A Three-Helix Minibinder Against a GIY-YIG Nuclease Family Protein

The target is a GIY-YIG nuclease family protein from Bradyrhizobium.

Target sequence: MAELTEQELHFLYTQRIDESAIMDCSWMRSHGYKWHMEREGYLWCIAPKSCYAGHRLRSRAGHCIQCDTARIAFVKRHHDTAYIYIAGSPQSKVVKIGNAIWPERRVTALNTRDYGGITDWVMLYHAKFEEAGKIEFAAHGRLFVYRRGVKEIFRCNYETAHNALMEATQGYLGEDEWERKWAATSYSFEDNA
Starting binder sequence: MPSEAYRRIERMFDEAEDIDKLSPHLAKLNEVKIAVYEAYDNGEITDVEGLEWMKGIFKDMYG

The structures and binding outcomes described here are all computed predictions; none has been measured.

1. The first candidate carries H25N, and the comment attached to it is that the mutation seems to hurt predicted binding, by a wide margin. The reference, here the starting design, stays. Its H25, in helix 2, lies against the target's H63 and R71 and hydrogen-bonds to R71. For N25 the model finds no reliable pose. Asparagine is polar but smaller and lacks the aromatic ring, so it probably fills this spot less well.

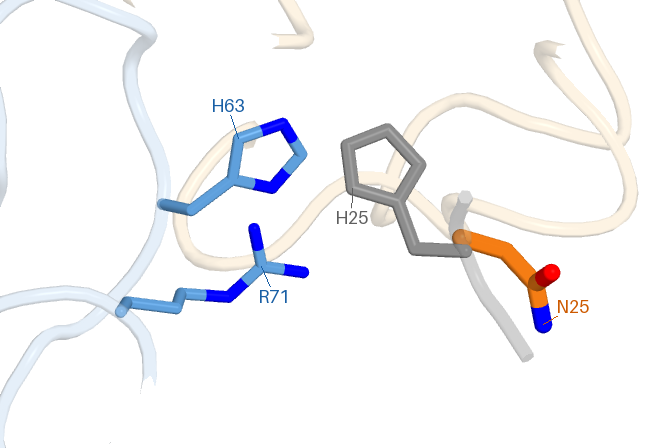
H25N, with the old side chain in gray, the new one in orange and the target's H63 and R71 in blue. Each close-up shows one of several predicted models, with close polar atoms joined by dashes; some don't hold up in repeat predictions, and the text doesn't count them.

2. Introduced into the reference, L22N + H25D produces a large predicted loss in binding to the target, and the reference is kept. L22, in helix 2, rests on the target's A70, R71 and F74, while its backbone hydrogen-bonds to D68. H25 is the neighbor of H63 and R71 seen above. No dependable pose emerges for the pair. Polar asparagine is presumably a poor substitute for leucine beside F74, but the two mutations cannot be judged separately here.

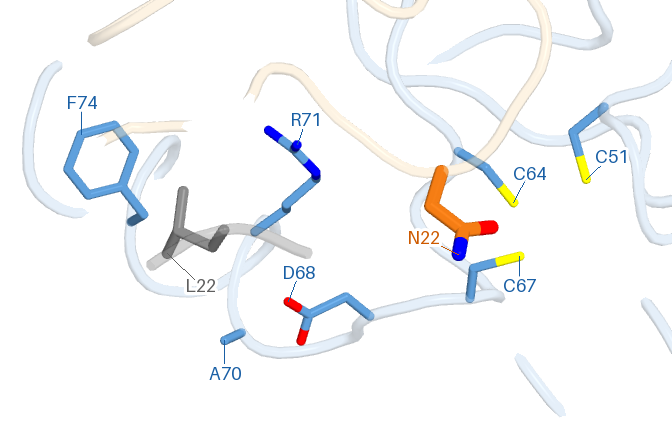
L22N laid onto the earlier pose, with the target's C51, C64, C67, D68, A70, R71 and F74.

3. As a result of L22F + L51Q, predicted affinity toward the target is lost, and heavily; the reference does not change. L22 covers A70, R71 and F74 of the target, and L51, in helix 3, touches its G141. The model offers no trustworthy arrangement for the new side chains. Phenylalanine stays hydrophobic but is larger than leucine, so crowding is one possible reason. Glutamine's polarity at position 51 is another, and this candidate does not separate them.

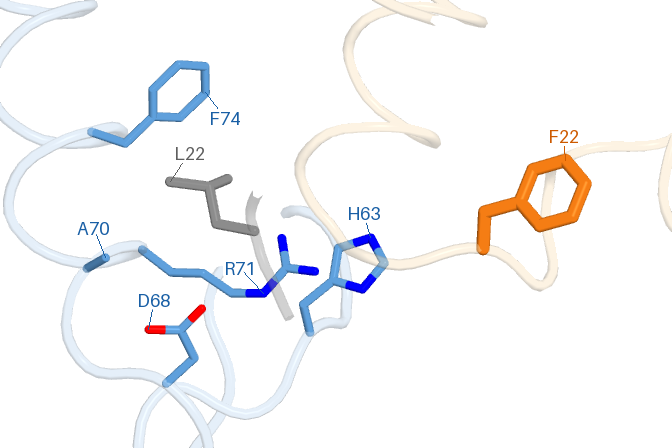
L22F laid onto the earlier pose, with the target's H63, D68, A70, R71 and F74.

4. Let's talk about F58K. It is predicted to hurt binding to the target badly, so the reference remains in place. F58, in helix 3, sets its aromatic ring against the target's H78 and F137. With lysine there, the prediction yields no pose worth reading for contacts. The likely reason is that a flexible, charged chain replaces a ring beside two aromatic target residues.

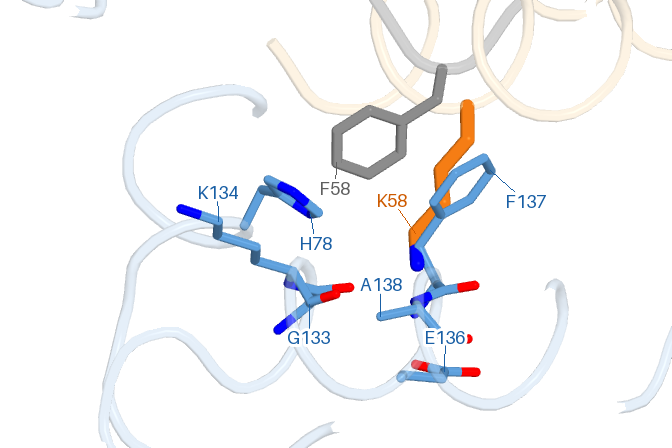
F58K laid onto the earlier pose, with the target's H78, G133, K134, E136, F137 and A138.

5. There is reason to expect that D20T + L22R makes binding to the target much weaker, and the reference stands. D20, in the loop before helix 2, hydrogen-bonds through its backbone to the target's R71; L22 lies against A70, R71 and F74. Neither new residue is placed with confidence. Arginine brings positive charge to a hydrophobic contact that also borders the target's own R71, which plausibly disfavors it, though the share due to D20T is unknown.

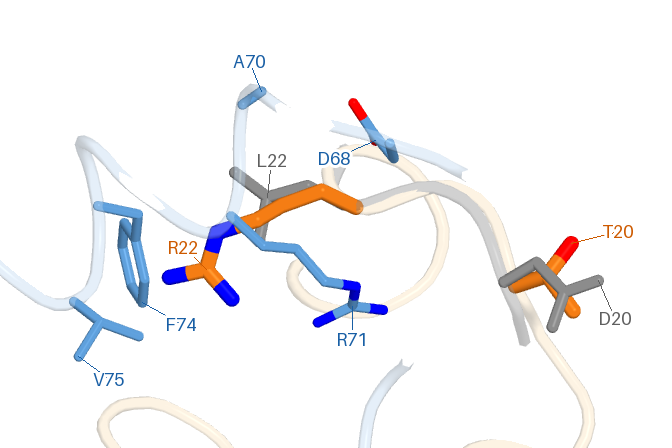
D20T and L22R laid onto the earlier pose, with the target's D68, A70, R71, F74 and V75.

6. With D60F in place, the binder appears to underperform the reference by a large predicted margin, and the mutation is not carried forward. D60, near the end of helix 3, hydrogen-bonds to the target's H63 through both its backbone and its side chain. The contacts of F60 cannot be read reliably. Phenylalanine has no side-chain group to replace aspartate's hydrogen bond, and it is much bulkier; either could contribute.

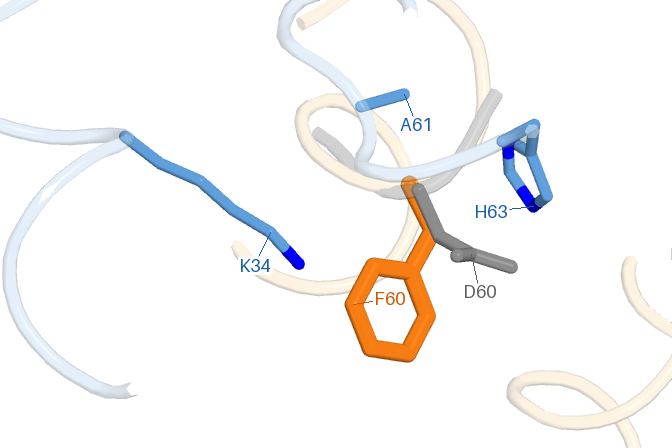
D60F, with the target's K34, A61 and H63.

7. The comment attached to E17Y + K59R is that the pair seems to hurt binding strongly in the prediction; the reference is retained. E17, in helix 1, only grazes the target's H63. K59, in helix 3, forms a salt bridge with the target's E38 while sitting close to its positively charged R60. The altered pair has no settled pose. Since arginine keeps lysine's charge, charge alone does not explain the result, and the contacts do not show which mutation matters.

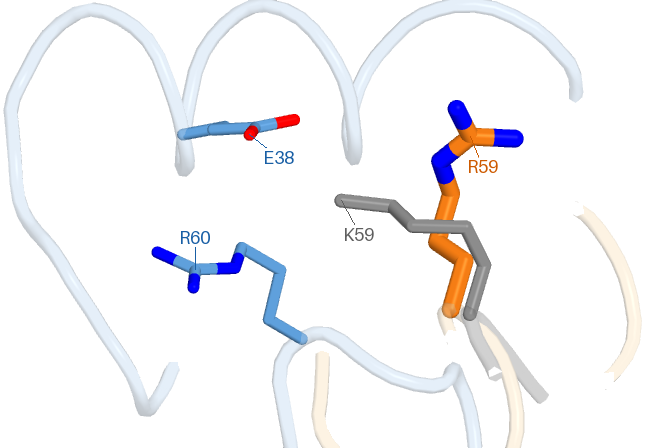
K59R laid onto the earlier pose, with the target's E38 and R60.

8. Introduced into the reference, L51M + Y62H produces a large predicted loss in binding to the target, leaving the reference as it was. L51 touches the target's G141, and Y62, at the end of helix 3, lies against F74 and H78. Neither replacement can be located with confidence. Methionine remains hydrophobic, whereas histidine is a smaller, more polar ring than tyrosine and may cover F74 less well. That is only a suggestion, because the mutations arrive together.

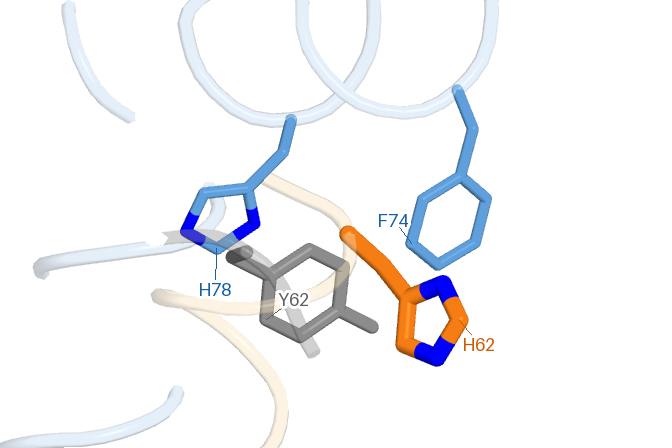
Y62H laid onto the earlier pose, with the target's F74 and H78.

9. As a result of E17Q + Y37S, predicted affinity toward the target is gained, and this candidate becomes the reference. Q17 grazes the target's H63 just as E17 did. Y37, in helix 2, had rested on F144, R147 and V150 and hydrogen-bonded to E152; S37 instead hydrogen-bonds to R147 through backbone and side chain. Nearby, D20 gains contact with H63 and a side-chain hydrogen bond to the backbone of C64, while I19's backbone bond moves from R71 to H63. These changes do not clearly explain the gain, nor say which mutation earns it.

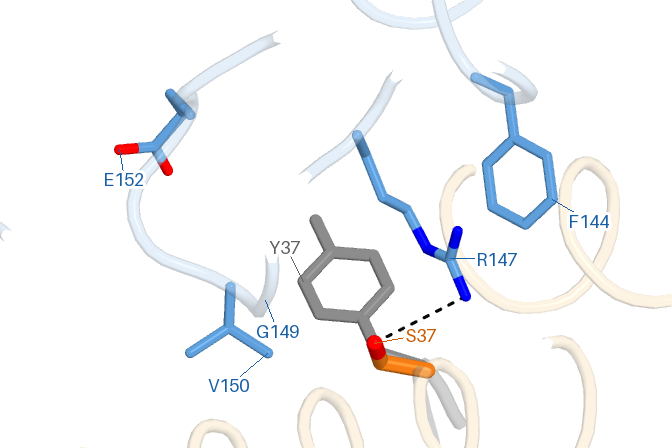
Y37S, with the target's F144, R147, G149, V150 and E152.

10. Let's talk about F58H. It is predicted to help binding to the target, and it is carried forward into a new reference. In the previous one, F58 lay against the target's H78, G133, K134 and F137. H58 keeps H78 and F137 and adds a hydrogen bond to H78. D47 now meets V145 and L51 meets F144, although D20 loses its contacts with H63 and C64. Histidine probably suits the site because it keeps an aromatic ring while adding polarity.

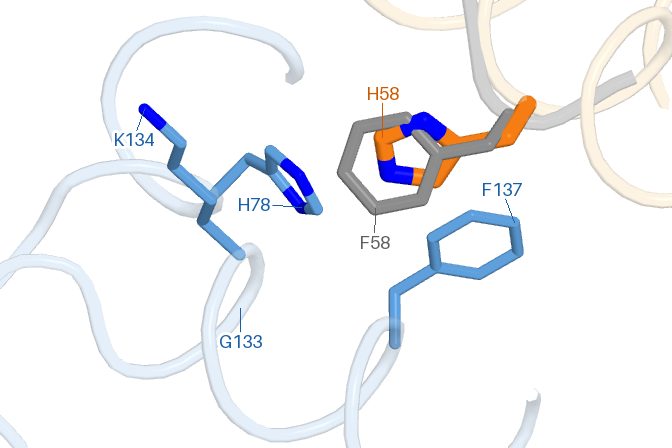
F58H, with the target's H78, G133, K134 and F137.

11. There is reason to expect that G63V makes binding to the target much weaker, so the reference holds. G63 is the binder's last residue, and its backbone hydrogen-bonds to the target's R60. V63 leans on R60 but no longer makes that bond. Elsewhere, I19 loses its backbone bond to R71 for one to H63, and D47 leaves V145. Valine's added bulk at the chain end may be what costs the backbone bond.

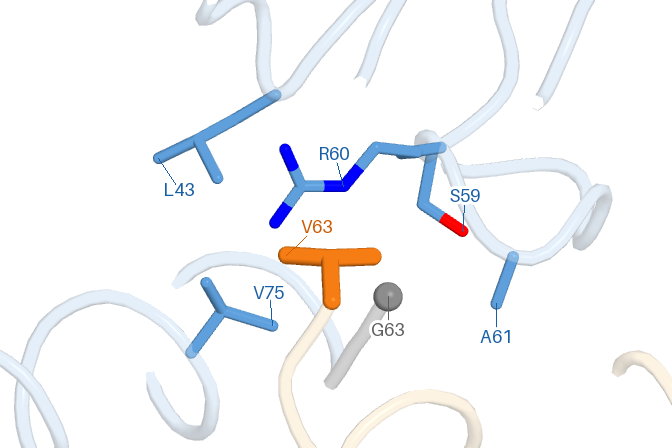
G63V, with the target's L43, S59, R60, A61 and V75.

12. With L22N in place, now as a lone mutation, the binder appears to underperform the reference by a large predicted margin; L22 stays. In the reference it still covers the target's A70, R71 and F74, with its backbone bonded to D68. N22 has no pose that can be trusted. Here the loss belongs to this mutation alone, and the natural inference is that a polar side chain cannot replace leucine's hydrophobic contact.

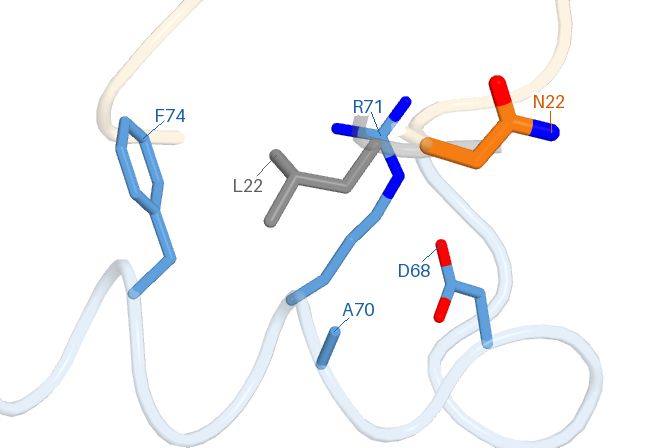
L22N laid onto the earlier pose, with the target's D68, A70, R71 and F74.

13. The comment attached to L51I is that it seems not to matter for predicted binding, and the reference is unchanged. L51 touches the target's G141 and F144; I51 keeps F144 but gives up G141. K33 picks up a contact with V150, and I19 loses its backbone bond to R71. Isoleucine is as hydrophobic and about as large as leucine, which probably accounts for the tolerance.

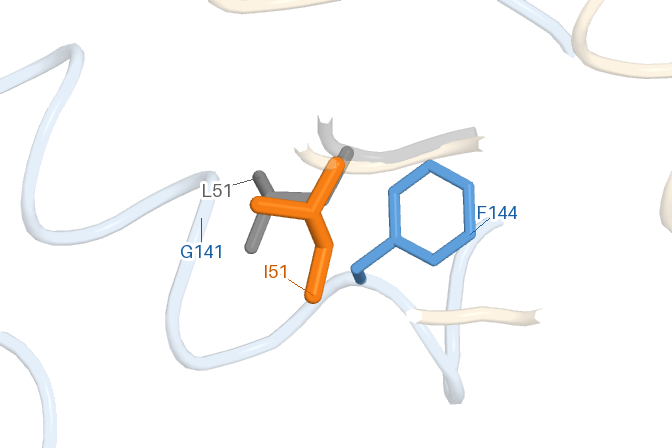
L51I, with the target's G141 and F144.

14. Introduced into the reference, Y40F produces no net change in predicted binding to the target, and it is not carried forward. Y40, in helix 2, rests on the target's F144. F40 does the same and also reaches V145. The only group removed is the hydroxyl, which has no listed partner on the target, so the aromatic ring is probably the part that counts here.

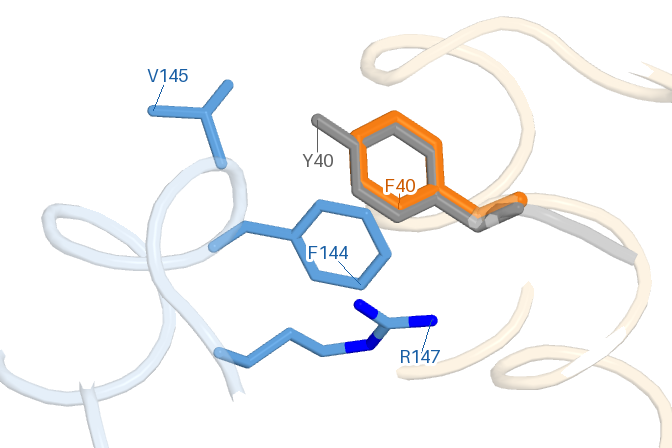
Y40F, with the target's F144, V145 and R147.

15. As a result of S37Y, predicted affinity toward the target is gained, and the candidate becomes the reference, with tyrosine back at position 37. S37 had been touching the target's G149 and V150 only lightly. Y37 lies against F144, R147, V150 and E152, hydrogen-bonds to E152 and bonds through its backbone to R147. I19's backbone bond to R71 and H25's contact with R71 are lost. Tyrosine's size and hydroxyl plausibly let it cover more of this region than serine can.

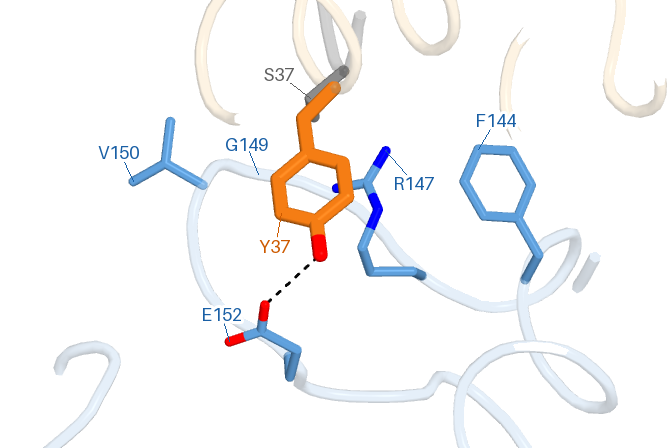
S37Y, with the target's F144, R147, G149, V150 and E152.

16. Let's talk about K21D. It is predicted to hurt binding to the target severely, and the reference keeps its lysine. K21, in the loop before helix 2, hydrogen-bonds through its side chain to the backbone of the target's C67 and lies along D68. D21 loses both contacts and leaves a negative charge near D68. D60 gains a hydrogen bond to H63, evidently too little to compensate. Repulsion between like charges is the simplest explanation.

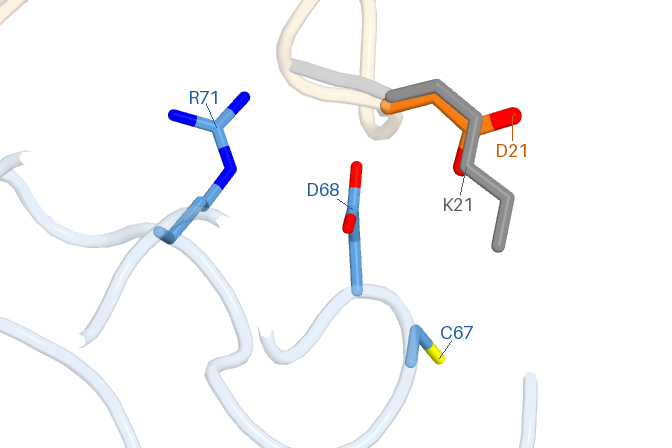
K21D, with the target's C67, D68 and R71.

17. There is reason to expect that D60A + Y62F makes binding to the target much weaker, and neither mutation is kept. In this reference D60 has only slight contact with the target's A61 and H63, while Y62 lies against F74 and H78. The model gives no firm pose for the new pair. Alanine removes a charge and phenylalanine removes a hydroxyl, but the contacts do not reveal which loss matters.

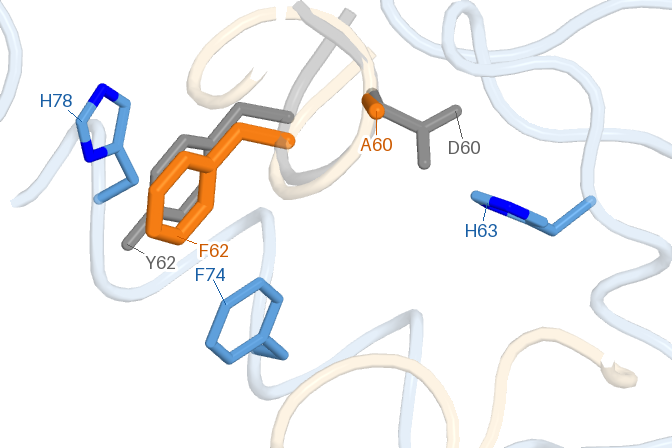
D60A and Y62F laid onto the earlier pose, with the target's H63, F74 and H78.

18. With K55Q in place, the binder appears to match the reference in the prediction, and the reference stays. K55, in helix 3, lies against the target's F137, and Q55 does too. H25 also regains contact with R71. Lysine's charge has no listed partner on the target, so losing it probably costs little.

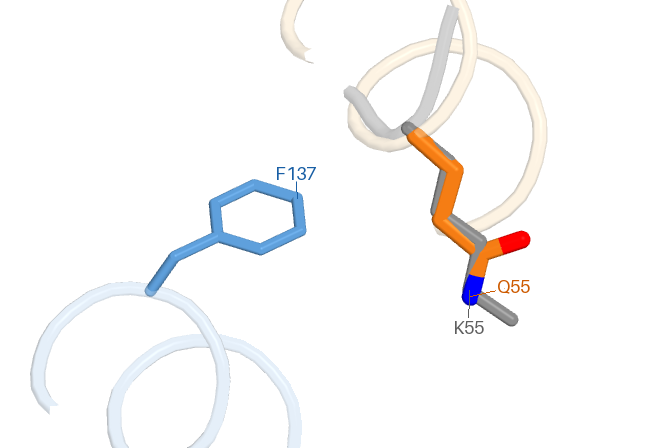
K55Q, with the target's F137.

The best design overall is the candidate from paragraph 15. It differs from the start by E17Q + F58H and is predicted to bind far better.

Best binder sequence: MPSEAYRRIERMFDEAQDIDKLSPHLAKLNEVKIAVYEAYDNGEITDVEGLEWMKGIHKDMYG

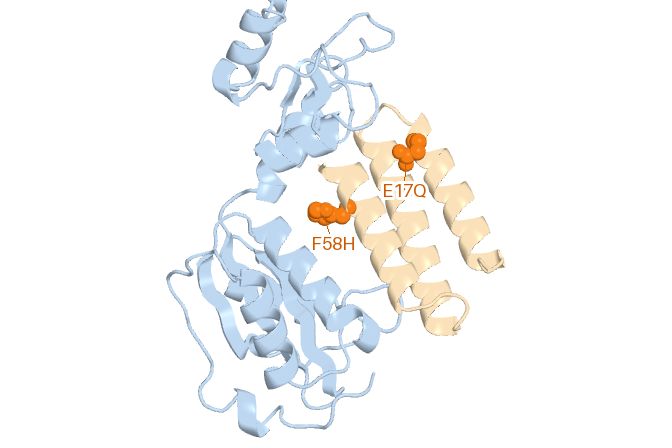
The whole complex, with the target in pale blue, the binder in pale orange and the side chains that differ from the start as orange spheres.

What does this target want from a binder? The predictions favor leucine at position 22, against the target's A70, R71 and F74. Asparagine alone fails there; phenylalanine and arginine also fail, but only in company. They favor histidine at 25, near H63 and R71, and lysine at 21, where an acid would face D68. Position 58 calls for an aromatic ring beside H78 and F137, with histidine preferred to phenylalanine and lysine disfavored. Tyrosine at 37 is preferred to serine in the later background, though serine first appeared in an improved pair whose credit remains unassigned. The chain end favors glycine at 63, and position 60 disfavors phenylalanine.

Positions 40, 51 and 55 look more forgiving, provided the replacement stays similar: an aromatic at 40, a branched hydrophobic at 51, and lysine or glutamine at 55. Y62 and K59 are best left alone, since their replacements were tried only within losing pairs, and the value of glutamine at 17 is likewise unproven on its own. Above all, the predictions advise against placing polar groups on the hydrophobic patch around F74, or negative charge beside D68.